Client: The target is a HIT domain-containing protein from Paraburkholderia phenazinium, or possibly one domain of it: MRNAGSLPTIIDTNQATISPRCNRASGQMWQLARMDNPTLTTHAMESSEIYQSGFYTLSQAHGFRLPGYLILSSNTPVSRFSDLPLQADADLGACIRLADTLLHTLLAPERVYVLRFGESIEAIHFHIIPRTNEIALQFSAPDQVQPGLNGADIASWIWHNHDALGYSDMDIDSFIQRARQFVKETRSLN

The starting minibinder is: SRSEAEIFRELIRRFERLLKGVSGPPGKLMSKALRFMRLAFKKGDYEMVRYYAEIFLSALRRALRQ

Co-folded model of the target and the binder:
């Protein structure tokens, strides 16, 4: 720990070269940064939050027009997973299990992707993405009935093409309400 | 009695008619699902015809919601 009378940064030194103004990898990543800032996202947190645990918050992503594109963010804005309290480890597993069960119940995806890169936003967050048969079809070339699927290519396709899936704001709002109800029912049984 | 091929051929024709009434992104998804149904039908892969038919119907239900 550095000098107790002077804390030069909250950000670890390995990320000192990354400025806040350089954290925009894409428009979608910029939206995620807003979701992790309580002052900037007060209304958005109320309108998109599905569940909050002791260490994490699960929300519908604002920047992707895909019902069930979830963001799982640490409640404390740390940049390294290893900087979280040990109790956050078990809580993370429980949150990922809840998200997976929620998505399979509500959307019946063929896969659930869980991704973390951290290049644009320093605070820990995970993308939890419901890869449905509709997405696989839309990704597929016109002449490939059963193509080999690459998850990295599909995730990239989703980031650039999610509006082509045709979901409305009403579809997103309906999903959020269903997800909140699912969590309420699941937590009351436990 | 009808052959499985005749049943699926008629399903494809019914879906072609349903598609005519749908526009926008749901209609585009329905169109692509129908194209893949026809490709699977030509290969005799009726399990895949059903797979894409479910996508078509899901997109249709979405289009019919307000």
């Amino acid at each position: 720990m550095r000098n107790a009378g002077s804390l030069p940064t909250i950000i670890d030194t390995n990320q000192a070269t990354i400025s806040p103004r350089c954290n925009r990898a894409s428009g979608q990543m910029w939206q995620l940064a807003r979701m992790d800032n309580p002052t900037l996202t007060t209304h958005a947190m109320e309108s998109s939050e599905i569940y909050q645990s002791g260490f994490y918050t699960l929300s519908q992503a604002h920047g992707f027009r895909l019902p069930g594109y979830l963001i799982l963010s640490s409640n404390t804005p740390v940049s390294r997973f290893s900087d979280l309290p040990l109790q956050a480890d078990a809580d993370l597993g429980a949150c990922i299990r809840l998200a997976d069960t929620l998505l399979h119940t509500l959307l019946a995806p063929e896969r659930v992707y869980v991704l973390r890169f951290g290049e644009s936003i320093e605070a820990i967050h995970f993308h939890i993405i419901p890869r449905t048969n509709e997405i696989a079809l839309q990704f597929s070339a016109p002449d490939q009935v059963q193509p080999g699927l690459n998850g990295a290519d599909i995730a990239s396709w989703i980031w650039h093409n999610h509006d082509a899936l045709g979901y409305s704001d009403m579809d997103i709002d309906s999903f959020i309400q269903r997800a909140r109800q699912f969590v309420k029912e699941t937590r009351s049984l436990n | 009695s009808r052959s499985e091929a005749e049943i699926f051929r008629e399903l494809i024709r019914r879906f072609e008619r349903l598609l005519k009434g749908v526009s926008g992104p749901p209609g585009k998804l329905m169109s692509k699902a129908l194209r893949f149904m026809r490709l699977a039908f030509k290969k005799g892969d009726y399990e895949m015809v059903r797979y894409y038919a479910e996508i078509f119907l899901s997109a249709l239900r979405r289009a019919l919601r307000q």

Consultant: Every structure and binding outcome here is a model's computed prediction, with no measurement behind it.

Client: What does R62N do to the binder?

Consultant: R62, on the binder's third helix, forms a salt bridge with the target's E134, hydrogen-bonds to Y167 and the L165 backbone, and rests against Y167. Predicted binding is reduced. N62 makes no lasting contact with the target, probably because asparagine lacks both the reach and the positive charge of arginine.

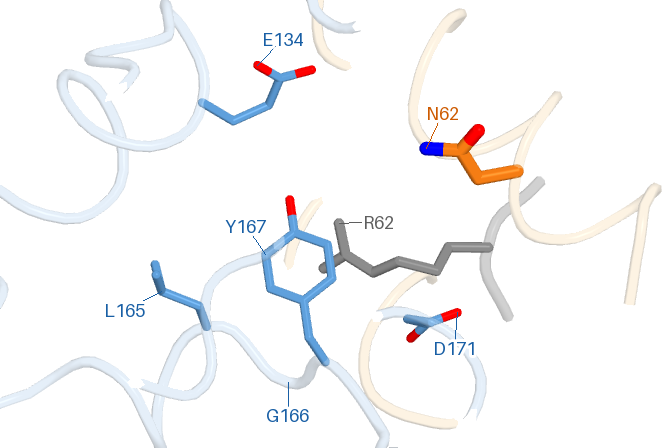
R62N near the target's E134, L165, Y167 and D171, with the old side chain gray, the new one orange and target residues blue. In every panel, a dashed line is a polar contact in that particular model; the text goes by what most predictions agree on, which may be fewer bonds.

Client: How about Y51R?

Consultant: Y51, also on the third helix, hydrogen-bonds to the target's E110 and lies against E110 and N133. This candidate is much less likely to bind, by the model, which cannot place it reliably on the target. Arginine could in principle pair with E110, but a flexible charged chain seems a poor substitute for a flat ring bearing a hydroxyl.

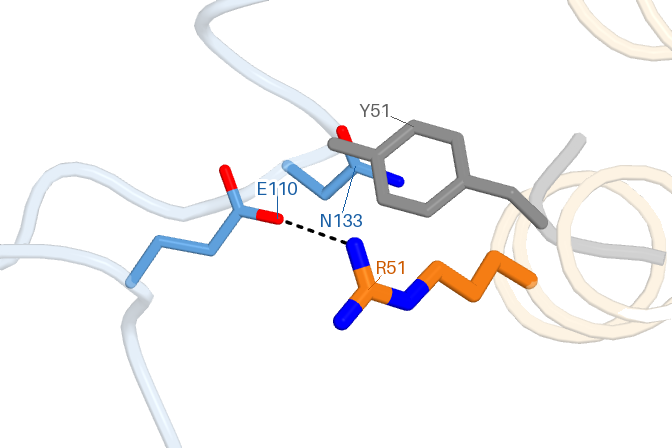
Y51R beside the target's E110 and N133.

Client: What happens with A33L?

Consultant: A33, on the binder's second helix, only grazes the target's L137. The candidate is a poorer predicted binder. L33 still just brushes L137, while contacts shift elsewhere: the binder's P25 and P26 meet A164 and its L29 meets L165, but P25 leaves G166 and Y51 loses E110. The added bulk may nudge the binder out of position.

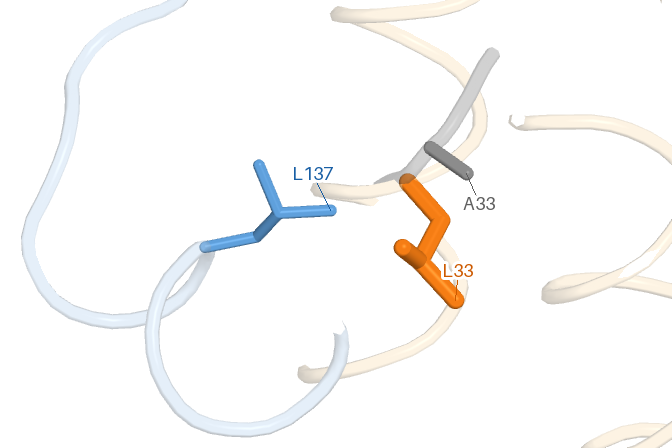
A33L next to the target's L137.

Client: And the change L29E?

Consultant: L29, on the second helix, nestles against the target's E134 and Q138. Predicted binding is sharply reduced, and no dependable arrangement of the complex emerges. Glutamate gives up a hydrophobic side chain and would put a negative charge beside E134, and either could be costly.

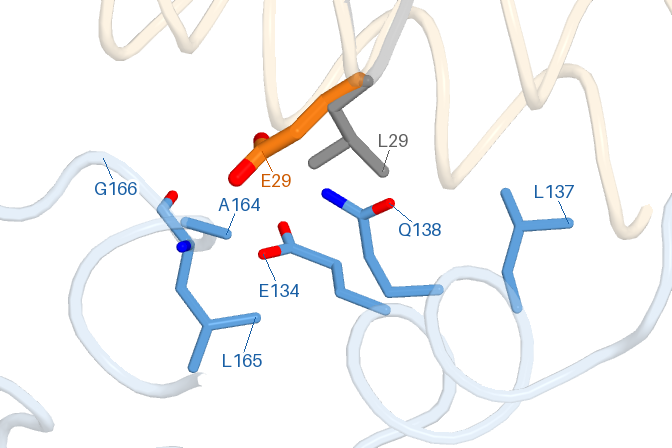
L29E overlaid on the parent's pose, near the target's E134, L137 and Q138.

Client: What does the model make of Y52F?

Consultant: Y52, on the third helix, leans on the target's L137. Removing its hydroxyl gives a far poorer predicted binder. Yet F52 keeps L137 and also touches V145, so the contacts do not explain the drop. The hydroxyl may matter in a way this structure does not reveal.

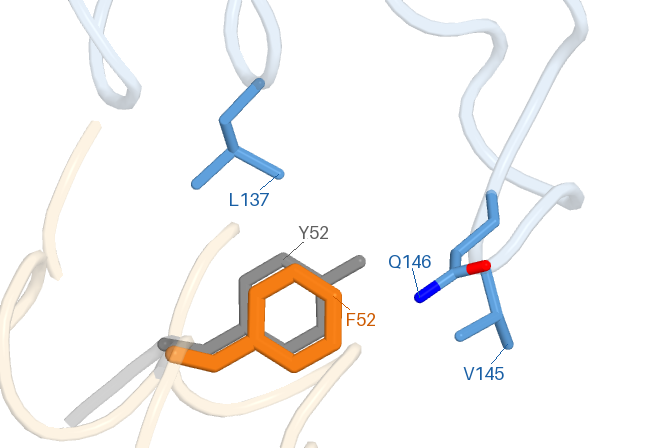
Y52F with the target's L137, V145 and Q146.

Client: What about Y52W at the same position?

Consultant: This replaces the tyrosine against L137 with a larger ring system. The model rates the candidate much less likely to bind and leaves its placement uncertain. Tryptophan may be too big for the space, and taken with phenylalanine, it suggests that being aromatic is not enough here.

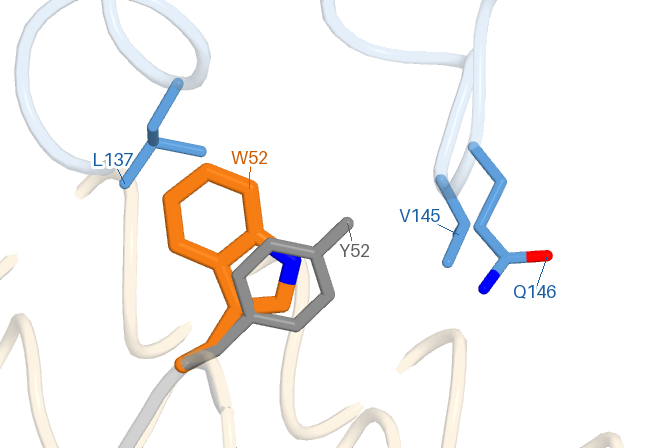
Y52W overlaid on the parent's pose, beside the target's L137, V145 and Q146.

Client: How does L29Q fare?

Consultant: An uncharged polar side chain takes over from the leucine touching the target's E134 and Q138. Predicted binding is greatly reduced, with no trustworthy docked structure. Charge repulsion therefore cannot be the whole story at this position. Leucine's hydrophobic surface, which can cover the carbon stems of those polar residues, is probably what both replacements lack.

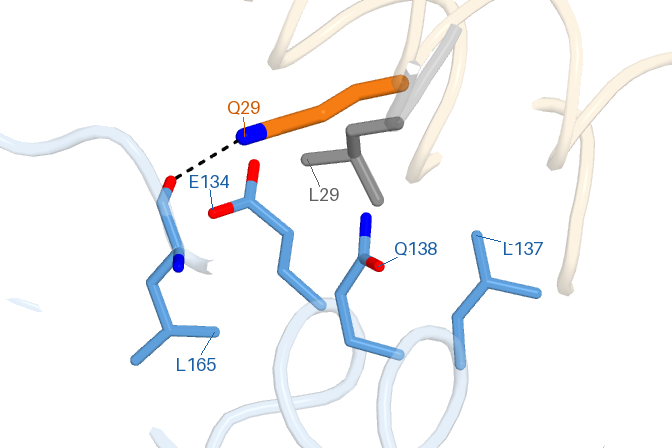
L29Q among the target's E134, L137, Q138 and L165.

Client: What comes of R62L?

Consultant: Here a branched hydrocarbon replaces the arginine linking the target's E134, L165 and Y167. The result is a much poorer predicted binder, for which the model finds no convincing fit. Leucine can supply neither the salt bridge nor the side-chain hydrogen bonds, and it may sit awkwardly beside charged E134.

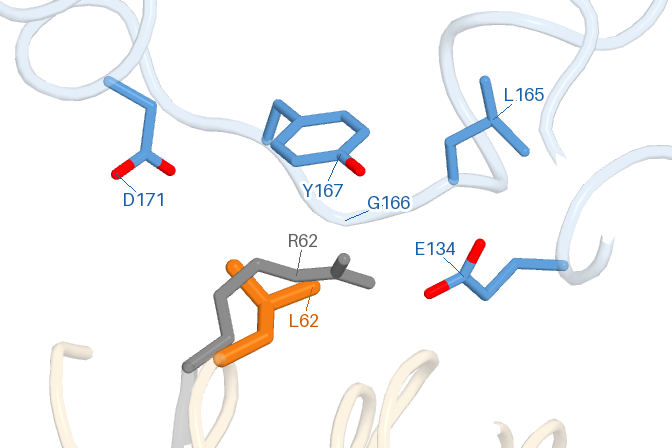
R62L near the target's E134, L165 and Y167.

Client: And R62M?

Consultant: The same arginine, with its links to E134, L165 and Y167, gives way to a long, flexible, nonpolar chain. By the model, this candidate is less likely to bind. M62 lies against the target's G166 and Y167, and the binder's L29 picks up L137. Methionine seems to mimic arginine's stem, which may be why it costs less than leucine, but the polar links are gone.

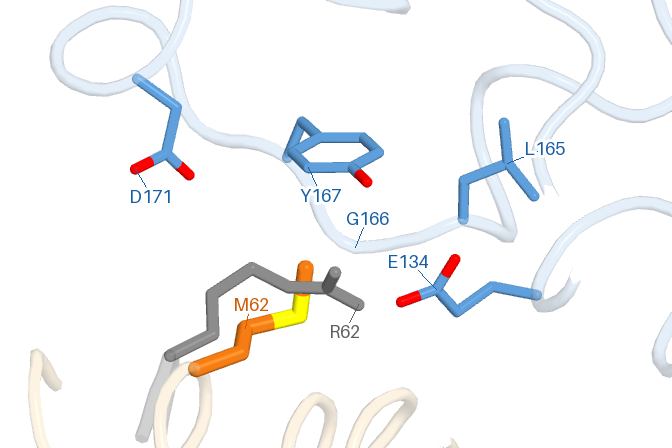
R62M near the target's E134, G166 and Y167.

Client: What is the effect of K32P?

Consultant: K32, in the middle of the second helix, touches the target's L137 and hydrogen-bonds to the backbone of L137, Q138 and S140. Predicted binding is heavily reduced, and the binder's position becomes unreliable. Proline cannot donate those hydrogen bonds, and it may also kink the helix. This change cannot separate the two effects.

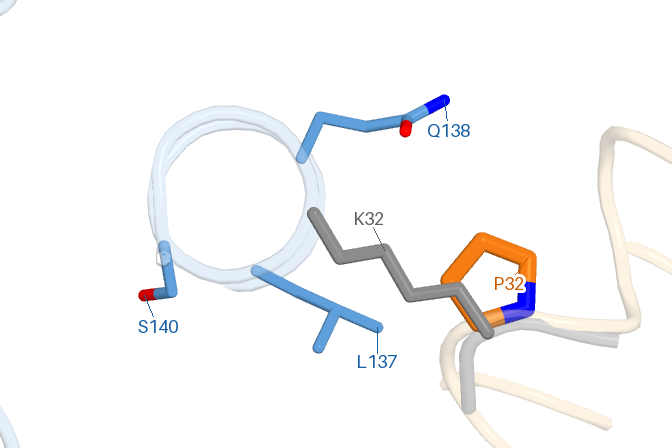
K32P overlaid on the parent's pose, by the target's L137, Q138 and S140.

Client: How does P25V turn out?

Consultant: P25, near the start of the second helix, sits against G166 in a target loop. The candidate is a better predicted binder and becomes the parent. V25 keeps G166 and also reaches L165, so its branched hydrophobic side chain probably covers this patch more fully than the proline ring does.

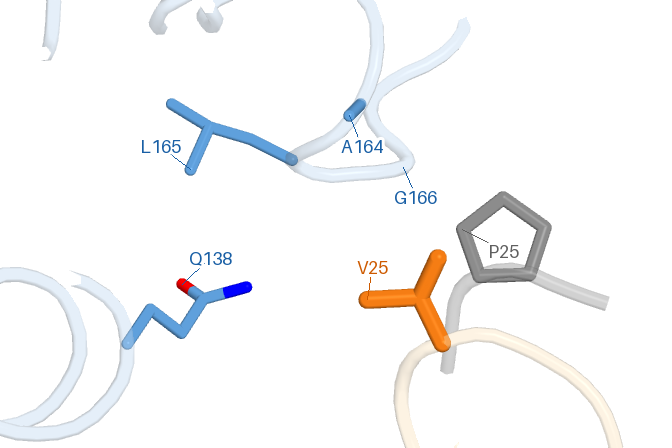
P25V beside the target's A164, L165 and G166.

Client: With V25 in place, what does I55Q do?

Consultant: I55, on the third helix, fits against N133, E134 and L137 along a target helix. Predicted binding is reduced by a wide margin, and the model settles on no credible complex. Isoleucine probably acts as a hydrophobic anchor, whereas glutamine would bring a polar amide into that close fit.

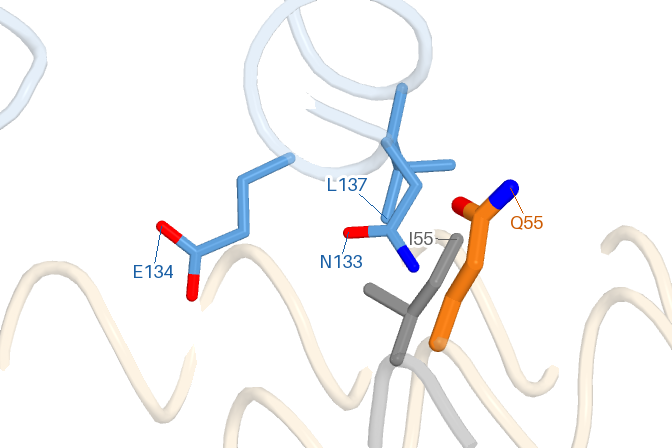
I55Q against the target's N133, E134 and L137.

Client: What about Y52K?

Consultant: In the current parent, Y52 contacts the target's L137 and V145. With lysine, the candidate is far less likely to bind, by the model. K52 only skims those residues, and a slender charged chain presumably suits their hydrophobic surfaces poorly. Given the results with phenylalanine and tryptophan, the site appears to want tyrosine's particular size and chemistry.

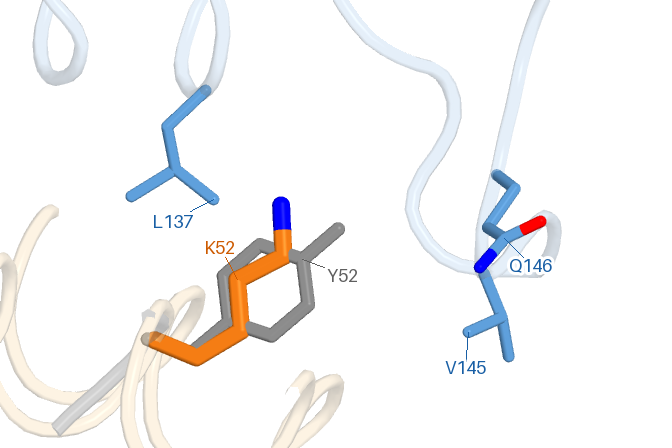
Y52K with the target's L137, V145 and Q146.

Client: Where does P26I lead?

Consultant: P26, near the start of the second helix, has no consistent contact with the target. Predicted binding is improved, and this candidate is the new parent. I26 itself only brushes the target's G166. Elsewhere, the binder's V25 trades L165 for A164, Y52 gains a hydrogen bond to the V145 backbone, and M48 loses its contact with Q146. The benefit may be indirect, with the loss of proline letting the helix settle differently.

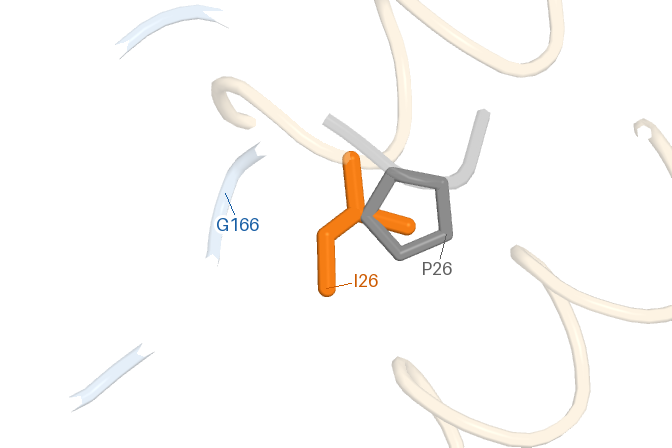
P26I near the target's G166.

Client: On the parent carrying V25 and I26, how does Y51N do?

Consultant: Y51 still hydrogen-bonds to the target's E110 and rests on E110 and N133. The change makes a much poorer predicted binder. N51 holds no stable contact, and the binder's V25 loses G166 while its D45 loses a hydrogen bond to Q146. Gains between L29 and the target's E134, and between R65 and the target's D171, do not compensate. Asparagine is probably too short and, like arginine, lacks the ring.

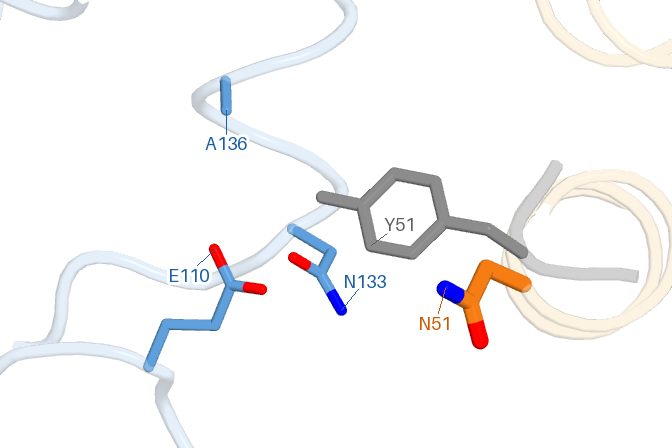
Y51N near the target's E110, N133 and A136.

Client: What happens with F36Q?

Consultant: F36, on the second helix, lies against the target's L137 and the loop residues S140, P142, Q144 and V145. The model finds this candidate much less likely to bind. Q36 makes only a hydrogen bond to the P142 backbone. The binder's L39 and Y52 lose V145 and its D45 loses Q146, although R62 gains a hydrogen bond to Y167 and R65 a salt bridge with D171. Glutamine seems to surrender the ring's contacts while gripping the loop too little in return.

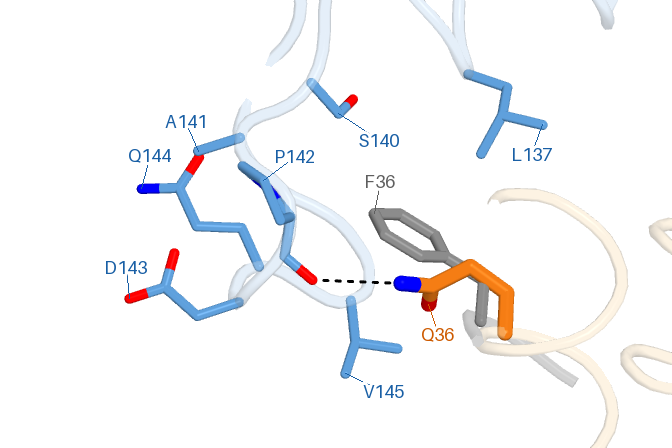
F36Q beside the target's L137 and the loop from S140 to V145.

Client: And F36K?

Consultant: Lysine replaces that same ring lying against L137 and the loop from S140 to V145. This candidate is more likely to bind, by the model, and takes over as the parent. K36 rests against S140 and hydrogen-bonds to the backbone of A141, P142 and Q144. The binder's L39 gains Q144 and its A40 gains V145, while L29 loses Q138. K32 exchanges its bonds to the L137 and Q138 backbone for one to the Q138 side chain. Lysine's long arm probably sets its charged amine among the loop's carbonyl oxygens, a role that shorter, neutral glutamine cannot fill.

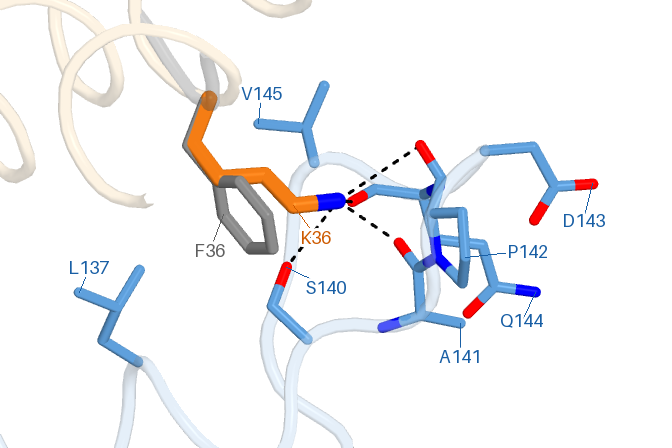
F36K beside the target's L137 and the loop from S140 to V145.

Client: Which design comes out best overall?

Consultant: It is P25V+P26I+F36K, a far better predicted binder than the starting design, with a confidently modelled interface. Its sequence is: SRSEAEIFRELIRRFERLLKGVSGVIGKLMSKALRKMRLAFKKGDYEMVRYYAEIFLSALRRALRQ

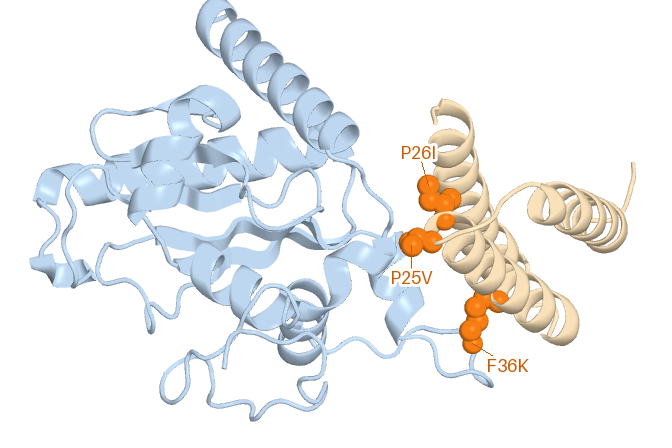
The whole final complex, with the target pale blue, the binder pale orange and the side chains that differ from the start as orange spheres.

Client: So what does this target want from a binder?

Consultant: The predictions favor hydrophobic contact along the target's helix from N133 to Q138, with well-placed hydrogen bonds around it. On the binder's third helix, that means isoleucine at 55 against N133, E134 and L137, tyrosine at 51 for E110, and tyrosine at 52 for L137 and V145. Position 62 does best with arginine, which pairs with E134 and reaches the backbone of L165 and G166.

On the binder's second helix, they favor leucine at 29 against E134, lysine at 32 by L137 and Q138, and lysine at 36 to engage the loop backbone at A141, P142 and Q144. Valine at 25 suits the patch around A164 and G166, and isoleucine is preferred to proline at 26, perhaps indirectly. The binder's L39, A40, K43 and M48 also meet the loop from D143 to Q146, though none is changed to test its role.

The predictions argue against polar replacements at 29 and 55, extra bulk at 33, proline at 32, and giving up either tyrosine or the arginine at 62. Polarity alone is not enough at 36, where glutamine fares far worse than phenylalanine and the favored side chain is long and positively charged.